The starting design is an antibody Fv modelled against ribosome-binding factor A from Entomospira. It sits on a target helix and the loop that follows, with its CDR-H3 also reaching a second helix.

Target: MNTRRQQRLASTIEQTIMLAISQGEIKDPRVKSEIVITEIDLARDMSQVKVYVGSYLSKDELERAVEGLNSASGLMRSILGRVLQTKQTPRPIFIMDERLKEGFYLGKKIVQANRAAGITEEDVKKAQAEGFGQE

Starting design: VH: QVQLQESGAELVRPGASVKLSCKASGYTIADYMMNWVKQRPGQGLEWIGNIASYRDSINYNQKFKDKATLTVDKSSNTAYIQLSSPTSEDSAVYYCTRPSVIYPYWGQGTTLTVSA VL: DIQLTQSPALMSASPGEKVTMTCSASSSISSVYWYQQKPRSSPKPWIYLTSKLVSGVPARFSGSGSGTSYSLTISSMEAEDAATYYCQQVYGSRRTFGGGTKLELK

Predicted structure:
């Protein structure tokens, strides 16, 4: 598989997972719509895909969301299998993006991902004001 | 097997609140998001809002925030949209739709007519 | 919110002609969905994730695009393709539809 095809597959995987989260296909209440993908690392052999996630919610909430996403990994793989229609469907592994402490880079990626996902700054402020605050 | 059956056509007088229903079969409605869409005669599709009761999440298009109220009844597996103080501007077909990455499901639509 | 502008609003095509219609976003988005709607019917899912055909959609249809510019193409017009086509952005908590392109048989 050449690098251009692998990049297209990674992009499709990212879009599919983000859409599954935002459209409520993952029924785990820990998986909130404010979660964004910050990086995709697709294995060359298609055995797995590492999905790095970030959020403007608290670190504790993000850790719980990652647990919820990994508990739904089988469902997510099933959705990927139907979308990709490749010989092998990679197993998604969700990982909290530890670069939250590098606020400039992560904040920039979250704003960019939110715009692509249609999440407004007003949506962010509402979620923060409703009792979860920045920690 | 997933089906969304909407209530029958309604004729109401201006100001008489109306509640339209969308009954789900083949899945548990409270486990998934439901969207509502309005279409006036000869016009395009307009998103009203959605509800994901398992997440305690309700989102409205700002245009409909004071017009529409979305609810879900788990015991009857039915979603509802209630329209307050209807006017002729509210005469339209109303669709319920369950989003999906691959195949969004749509109800058949309910025609609401608000008499002059 | 992200605005979707479809063009043209109305177009005609003879059988066998290539048809292309566009959907432009006010800011960059990741993907669009397309729906086909005929009179007195609910919208039918047609294309998902920009370029993937819903099962049963004829192979003469294709979708493409990225960023702010997306399109639906019919390689060879058939009479049954006369319909109104809507694009939709589906990411996040909010949704946006384009205004539609009505395609008529000439």
């Amino acid at each position: 598989m050449n690098t251009r095809r692998q990049q297209r597959l990674a992009s499709t995987i990212e879009q599919t997972i983000m859409l599954a989260i935002s459209q409520g296909e993952i029924k785990d209440p820990r998986v909130k719509s404010e979660i964004v993908i910050t990086e995709i690392d697709l294995a060359r052999d298609m055995s797995q895909v590492k999905v790095y996630v970030g959020s403007y919610l608290s670190k504790d909430e993000l850790e719980r969301a990652v647990e919820g996403l990994n508990s739904a990994s089988g469902l997510m793989r099933s959705i990927l299998g139907r979308v990709l229609q490749t010989k092998q469907t990679p197993r998604p592994i969700f990982i909290m993006d530890e670069r939250l402490k590098e606020g400039f880079y992560l904040g920039k990626k979250i704003v960019q991902a939110n715009r692509a996902a249609g999440i407004t700054e007003e949506d962010v402020k509402k979620a923060q004001a409703e009792g979860f605050g920045q920690e | 097997q997933v089906q969304l059956q909407e209530s029958g056509a309604e004729l109401v007088r201006p100001g008489a609140s109306v509640k339209l229903s969308c009954k789900a079969s083949g899945y548990t409605i409270a486990d998934y998001m439901m969207n509502w869409v309005k279409q006036r005669p000869g016009q395009g599709l307009e998103w009203i809002g959605n509800i994901a009761s398992y997440r305690d999440s309700i989102n409205y298009n700002q245009k409909f925030k004071d017009k529409a109220t979305l609810t879900v009844d788990k015991s009857s597996n039915t979603a509802y949209i209630q329209l307050s103080s209807p006017t002729s501007e509210d005469s339209a077909v109303y669709y319920c739709t369950r989003p999906s990455v691959i195949y969004p499901y749509w109800g058949q639509g309910t025609t609401l007519t608000v008499s002059a | 919110d992200i605005q979707l502008t479809q063009s043209p609003a109305l177009m005609s095509a003879s059988p066998g002609e290539k048809v292309t219609m566009t959907c432009s976003a006010s800011s960059s988005i990741s993907s669009v969905y397309w729906y086909q709607q005929k009179p007195r019917s609910s919208p039918k899912p047609w294309i998902y994730l920009t370029s993937k055909l819903v099962s049963g959609v004829p192979a003469r249809f294709s979708g493409s695009g990225s960023g702010t510019s997306y399109s639906l193409t019919i390689s060879s017009m058939e009479a049954e393709d006369a319909a109104t086509y809507y694009c939709q952005q589906v990411y996040g908590s909010r949704r946006t539809f384009g205004g539609g392109t009505k395609l008529e048989l000439k």

All structures and binding effects here are computed, and experiments might show otherwise. Binder residues are marked HC (heavy chain) or LC (light chain), and unmarked residues are the target's. Numbering runs sequentially along each chain.

At the centre, HC Val101 lies against Leu19, Ala20 and Ile79, while its backbone and HC Ser100 hydrogen-bond to Glu25. LC Tyr91 covers Met18 and Leu19.

The first round tries LC Ser30→Leu in CDR-L1, where the serine's backbone hydrogen-bonds to Gln15. This binder is predicted to be comparable to the starting design. Leucine rests against Gln15 and Met18 without that bond, perhaps an even trade, and is not kept.

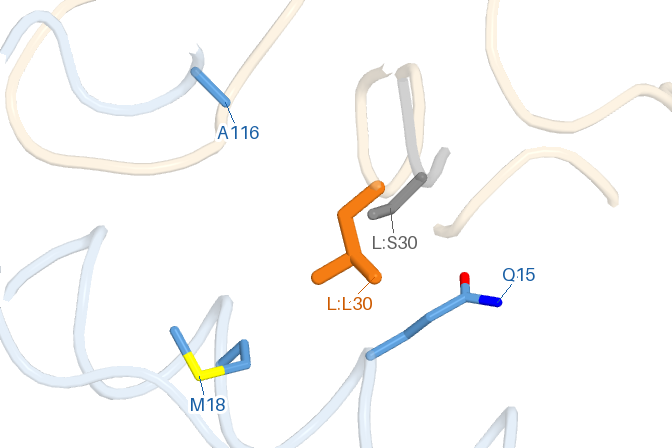
LC Ser30→Leu near Gln15 and Met18, with the old side chain gray, the new one orange and target residues blue. Here and below, any dashes link polar atoms that lie close in one sampled model; the description keeps to bonds found in a majority of the models.

Next comes HC Asp31→Trp + HC Arg55→Asp. The aspartate in CDR-H1 forms a salt bridge with Lys27, and the arginine in CDR-H2 hydrogen-bonds to the Ile21 backbone. Relative to the starting design, the pair makes the predicted interaction far weaker. No reliable pose emerges, and both are dropped. Each removes a polar contact, so either could be responsible.

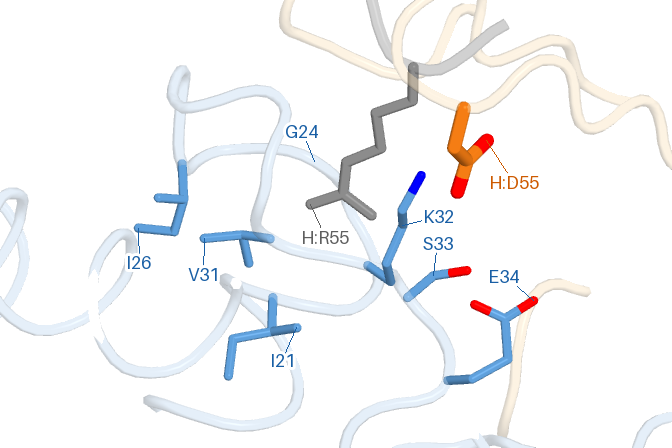
HC Arg55→Asp near Ile21, Gly24 and Ile26.

HC Pro99→Lys + LC Ser31→Leu replaces a CDR-H3 proline lying against Gln23 and a CDR-L1 serine that grazes Gln15. In the model, this appears to impair binding severely. The Fv cannot be placed with confidence, and neither change is kept. Losing proline may loosen CDR-H3, though the leucine could also be at fault.

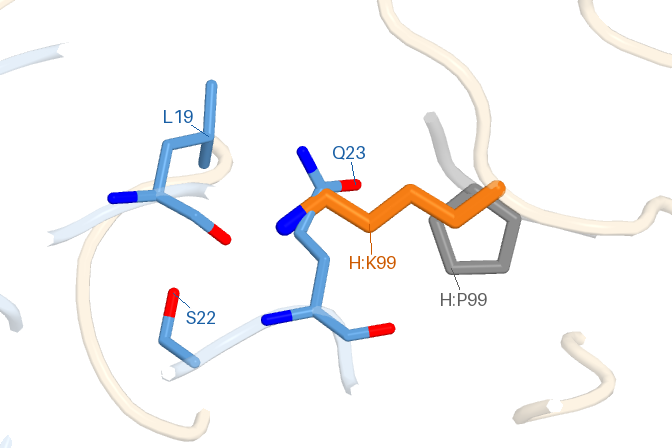
HC Pro99→Lys, laid onto the earlier pose, near Leu19, Ser22 and Gln23.

LC Ser31→Leu + LC Leu49→Trp alters the same serine beside Gln15, along with a CDR-L2 leucine touching Val83. This binder is predicted to be far weaker than the starting design. It too lacks a dependable pose and is set aside. Crowding is plausible, but the two enlargements cannot be judged separately.

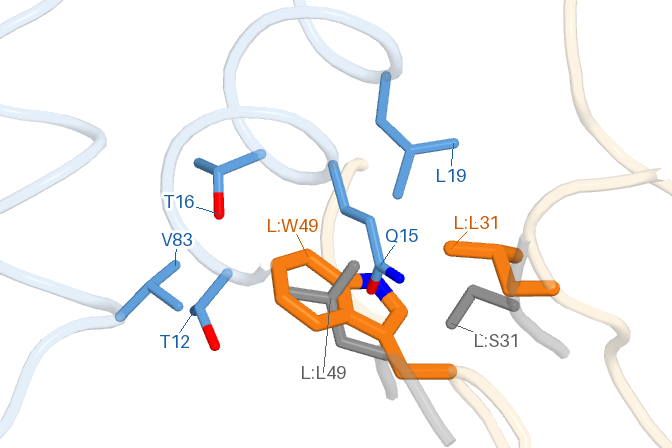
LC Ser31→Leu + LC Leu49→Trp near Gln15, Leu19 and Val83.

HC Tyr54→Asn + LC Tyr33→Leu removes two aromatic rings. The first, in CDR-H2, touches Gly24 and Lys27 and hydrogen-bonds to the Gly24 backbone; the second, in CDR-L1, leans on Leu19. Relative to the starting design, the pair makes the predicted interaction stronger, and both carry forward. HC Asn54 only brushes Pro29, and LC Leu33 has no lasting target contact. HC Arg55 shifts its hydrogen bond from Ile21 to Gly24, and HC Tyr32 meets Lys27, while the HC Asp31 salt bridge and HC Met33 contact with Gln23 disappear. Less bulk may let the Fv settle differently.

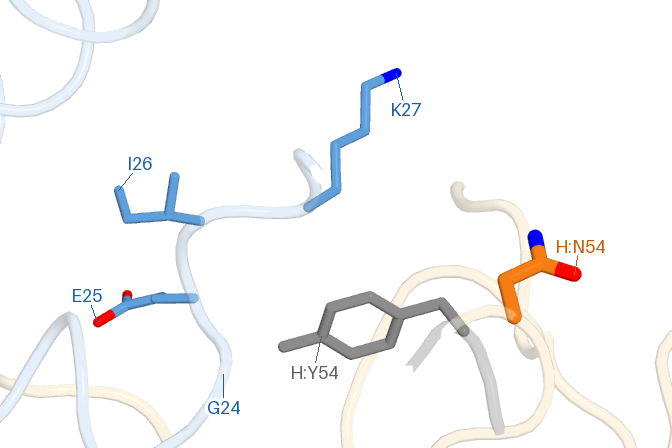
HC Tyr54→Asn near Gly24 and Lys27.

HC Pro99→Tyr changes only the proline against Gln23. Modelled on the best design so far, it appears to impair binding greatly. No trustworthy pose results, so proline stays. Lysine and tyrosine are both larger and both free the backbone, suggesting a need for proline's compactness or rigidity.

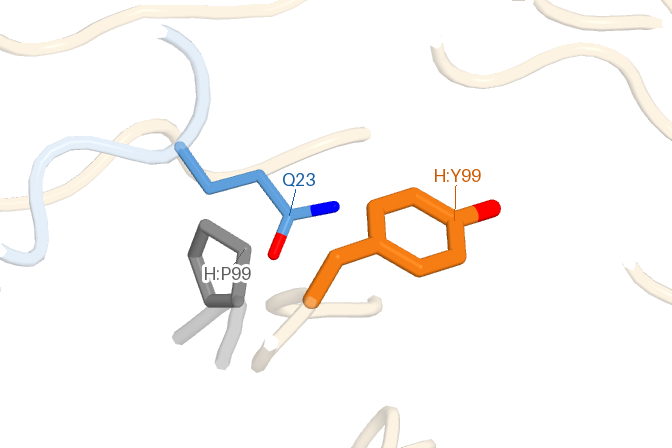
HC Pro99→Tyr beside Gln23.

LC Arg94→Leu alters a CDR-L3 residue that now forms a salt bridge with Asp123. This binder is predicted to be stronger than the best design so far and takes its place. Leucine hardly reaches Asp123, but HC Met33 regains Gln23 and the LC Val90 backbone hydrogen-bonds to Ser22. Releasing a peripheral salt bridge may help CDR-L3 seat against the helix.

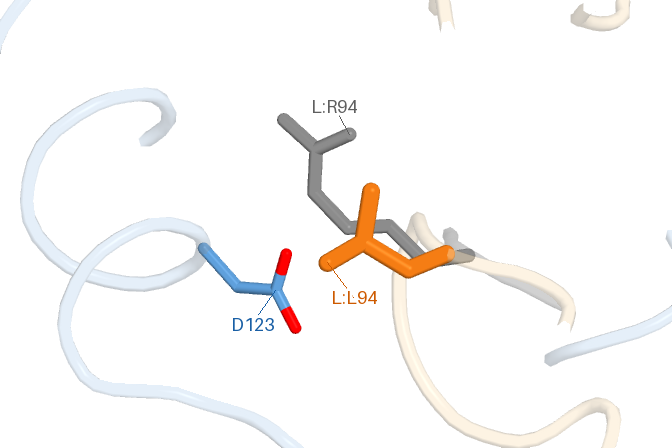
LC Arg94→Leu near Asp123.

HC Asn54→Tyr restores the original residue where asparagine skims Pro29. Relative to the best design so far, the predicted interaction is neither stronger nor weaker, so asparagine stays. Tyrosine recovers its Gly24 hydrogen bond and Lys27 contact, but HC Ser100 loses its bond to Glu25. The tie suggests that LC Tyr33→Leu supplied the earlier gain, although the background now differs.

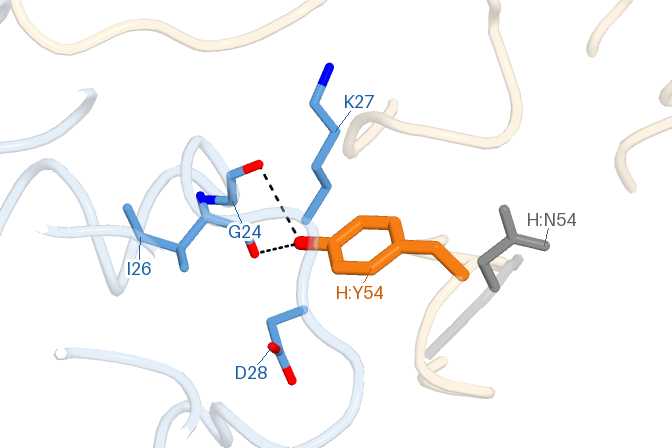
HC Asn54→Tyr near Gly24 and Lys27.

LC Ser93→Asn replaces a CDR-L3 serine hydrogen-bonded to Asp123. In the model, it appears to leave binding about the same, and it is not adopted. Asparagine bonds to Ser33 instead, and LC Lys52 gains a bond to the Val83 backbone. Swapping polar partners at this edge seems to matter little.

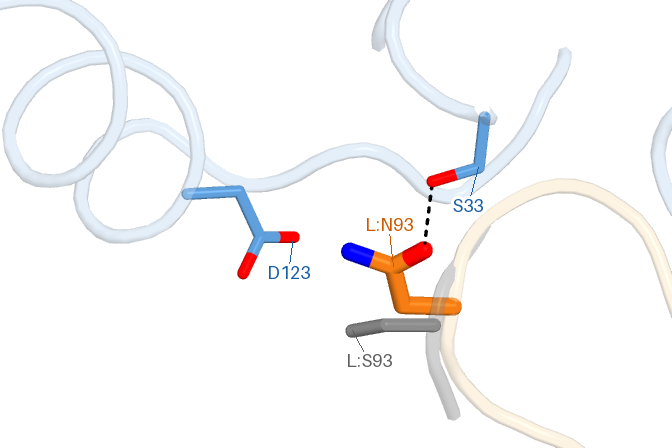
LC Ser93→Asn near Ser33 and Asp123.

In LC Tyr48→Lys + LC Tyr91→Phe, the first tyrosine is a framework residue lightly touching Arg82 and Val83. The second, in CDR-L3, covers Met18, Leu19 and Ala117. This binder is predicted to be weaker than the best design so far and is discarded. Phenylalanine keeps those contacts, whereas lysine finds no stable partner, and HC Ile102 and LC Lys52 stop pressing on Val83. That casts suspicion on the lysine without isolating it.

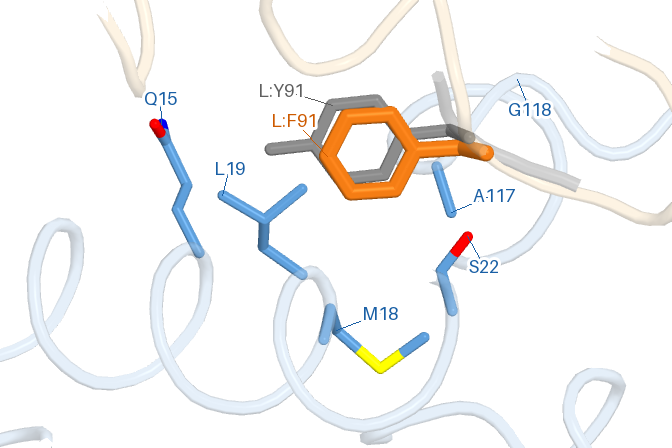
LC Tyr91→Phe near Met18, Leu19 and Ala117.

HC Met33→Leu + LC Ser30→Tyr changes the CDR-H1 methionine on Gln23 and a serine now hydrogen-bonded to the Ala116 backbone. Relative to the best design so far, the predicted interaction is about equal, and neither is kept. Leucine touches Gln23 and Gly24, while tyrosine lies on Glu14 and Met18 with its backbone bonded to Gln15. HC Arg55 trades Pro29 for Lys27, and LC Lys52 loses its packing against Val83. Gains and losses may cancel.

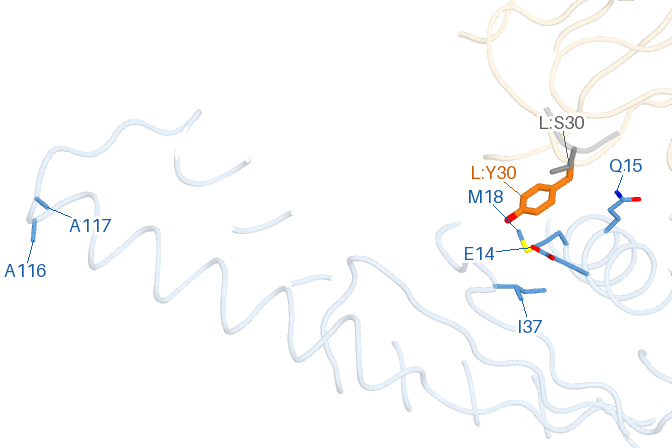
LC Ser30→Tyr near Glu14, Gln15, Met18 and Ala116.

HC Tyr32→Arg replaces a CDR-H1 ring resting on Glu25. The modelled change appears to leave binding essentially unaffected, so tyrosine remains. Arginine forms a salt bridge with Glu25 and a hydrogen bond to the Gly24 backbone, but LC Val90 loses its bond to Ser22, and LC Lys52 gains one to Val83. The cost of stripping water from the charges may offset their attraction.

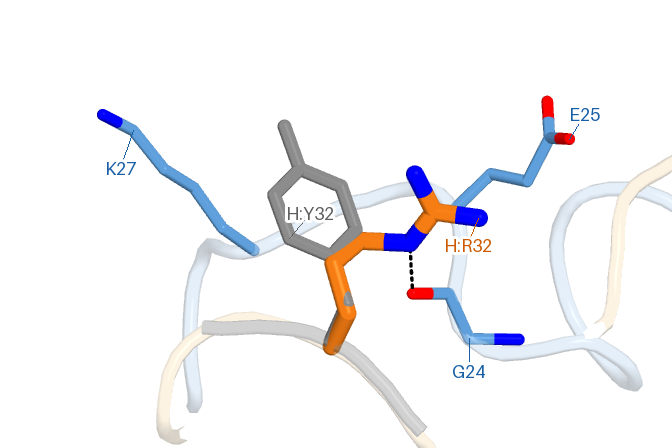
HC Tyr32→Arg near Gly24, Glu25 and Lys27.

LC Gly92→Asn adds a side chain where the CDR-L3 backbone hydrogen-bonds to Ser22. This binder is predicted to be weaker than the best design so far, and glycine stays. Asparagine loses that bond and merely grazes Ala117 and Gly118, while LC Leu49 comes off Leu19. The loop probably needs glycine's small size or flexibility to approach the helix.

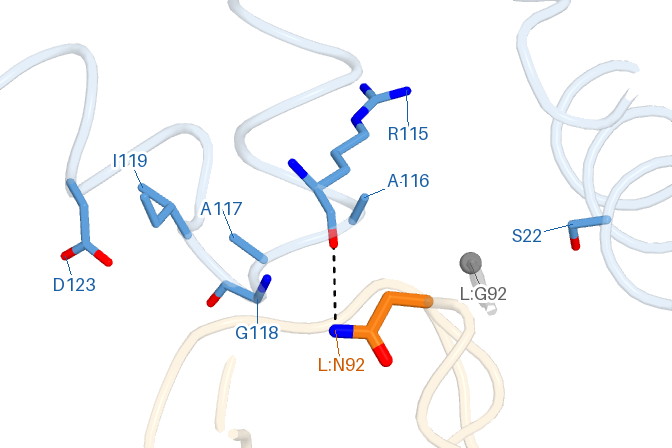
LC Gly92→Asn near Ser22, Ala117 and Gly118.

LC Tyr48→Arg changes just the framework tyrosine at the fringe of Arg82 and Val83. Relative to the best design so far, it makes the predicted interaction weaker and is dropped. Arginine touches the same pair only faintly. The HC Ser100 backbone gains a bond to Gln23, but HC Ile102 and LC Lys52 again lose their packing against Val83. Both lysine and arginine bring positive charge near Arg82 and remove a ring that may support the neighbouring loops.

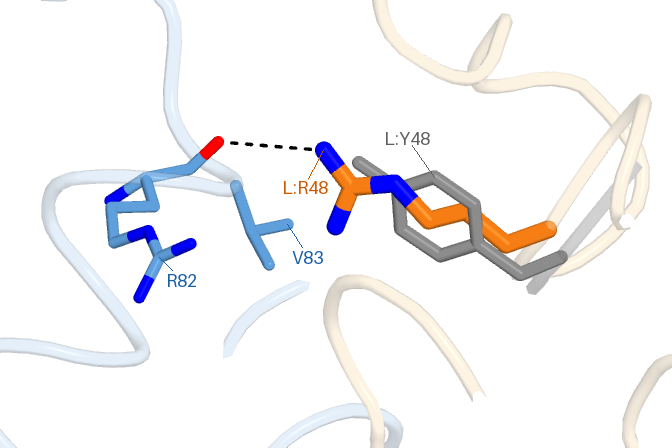
LC Tyr48→Arg near Arg82 and Val83.

HC Ile102→Leu reshapes the CDR-H3 side chain lying on Arg82 and Val83. Modelled on the best design so far, it appears to enhance binding and is kept. Leucine now meets Ile79 and Arg82, and branching farther from the backbone may fit that helix better. LC Lys52 stops pressing on Val83 here too, so that loss alone is unlikely to explain the LC Tyr48 results.

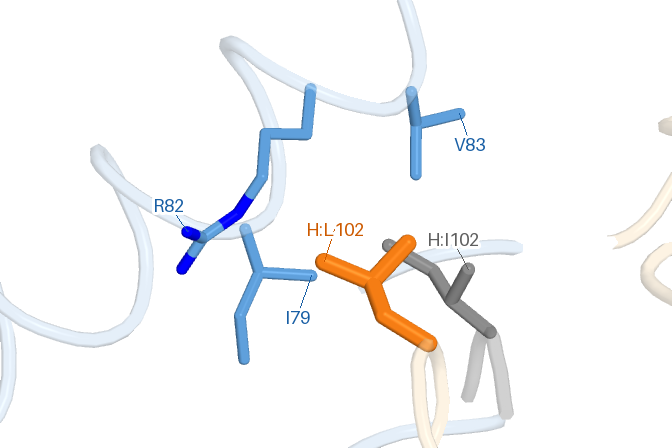
HC Ile102→Leu near Ile79, Arg82 and Val83.

The best design overall carries HC Tyr54→Asn + HC Ile102→Leu + LC Tyr33→Leu + LC Arg94→Leu. It is predicted to bind far better than the start, with a confidently modelled interface.

Final design: VH: QVQLQESGAELVRPGASVKLSCKASGYTIADYMMNWVKQRPGQGLEWIGNIASNRDSINYNQKFKDKATLTVDKSSNTAYIQLSSPTSEDSAVYYCTRPSVLYPYWGQGTTLTVSA VL: DIQLTQSPALMSASPGEKVTMTCSASSSISSVLWYQQKPRSSPKPWIYLTSKLVSGVPARFSGSGSGTSYSLTISSMEAEDAATYYCQQVYGSLRTFGGGTKLELK

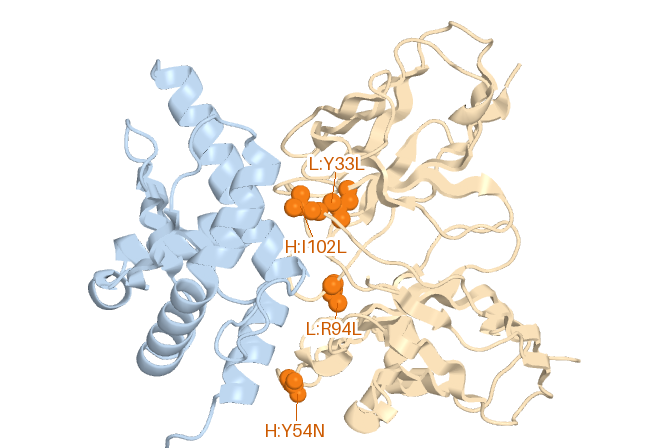
The final complex, with the target pale blue, the binder pale orange and side chains that differ from the start as orange spheres.

The predictions favor moderate-sized hydrophobic side chains on the patch formed by Leu19, Ala20, Ile79 and Val83, supplied by HC Val101, HC Leu102 and LC Leu49, with LC Tyr91 covering Met18. Around it, HC Ser100 hydrogen-bonds to Glu25, HC Arg55 to the Ile26 backbone, and LC Val90 and LC Arg95 to Ser22, though most of these residues are never varied alone. The models prefer proline at HC 99, glycine at LC 92, tyrosine at LC 48, and leucine at LC 94 and probably LC 33. HC 32, HC 54, LC 30 and LC 93 tolerate the alternatives tried. The predictions argue against larger residues at HC 99 or LC 92, positive charge at LC 48 and, less certainly, bulk at LC 31. Salt bridges to Glu25 or Asp123 bring no predicted advantage.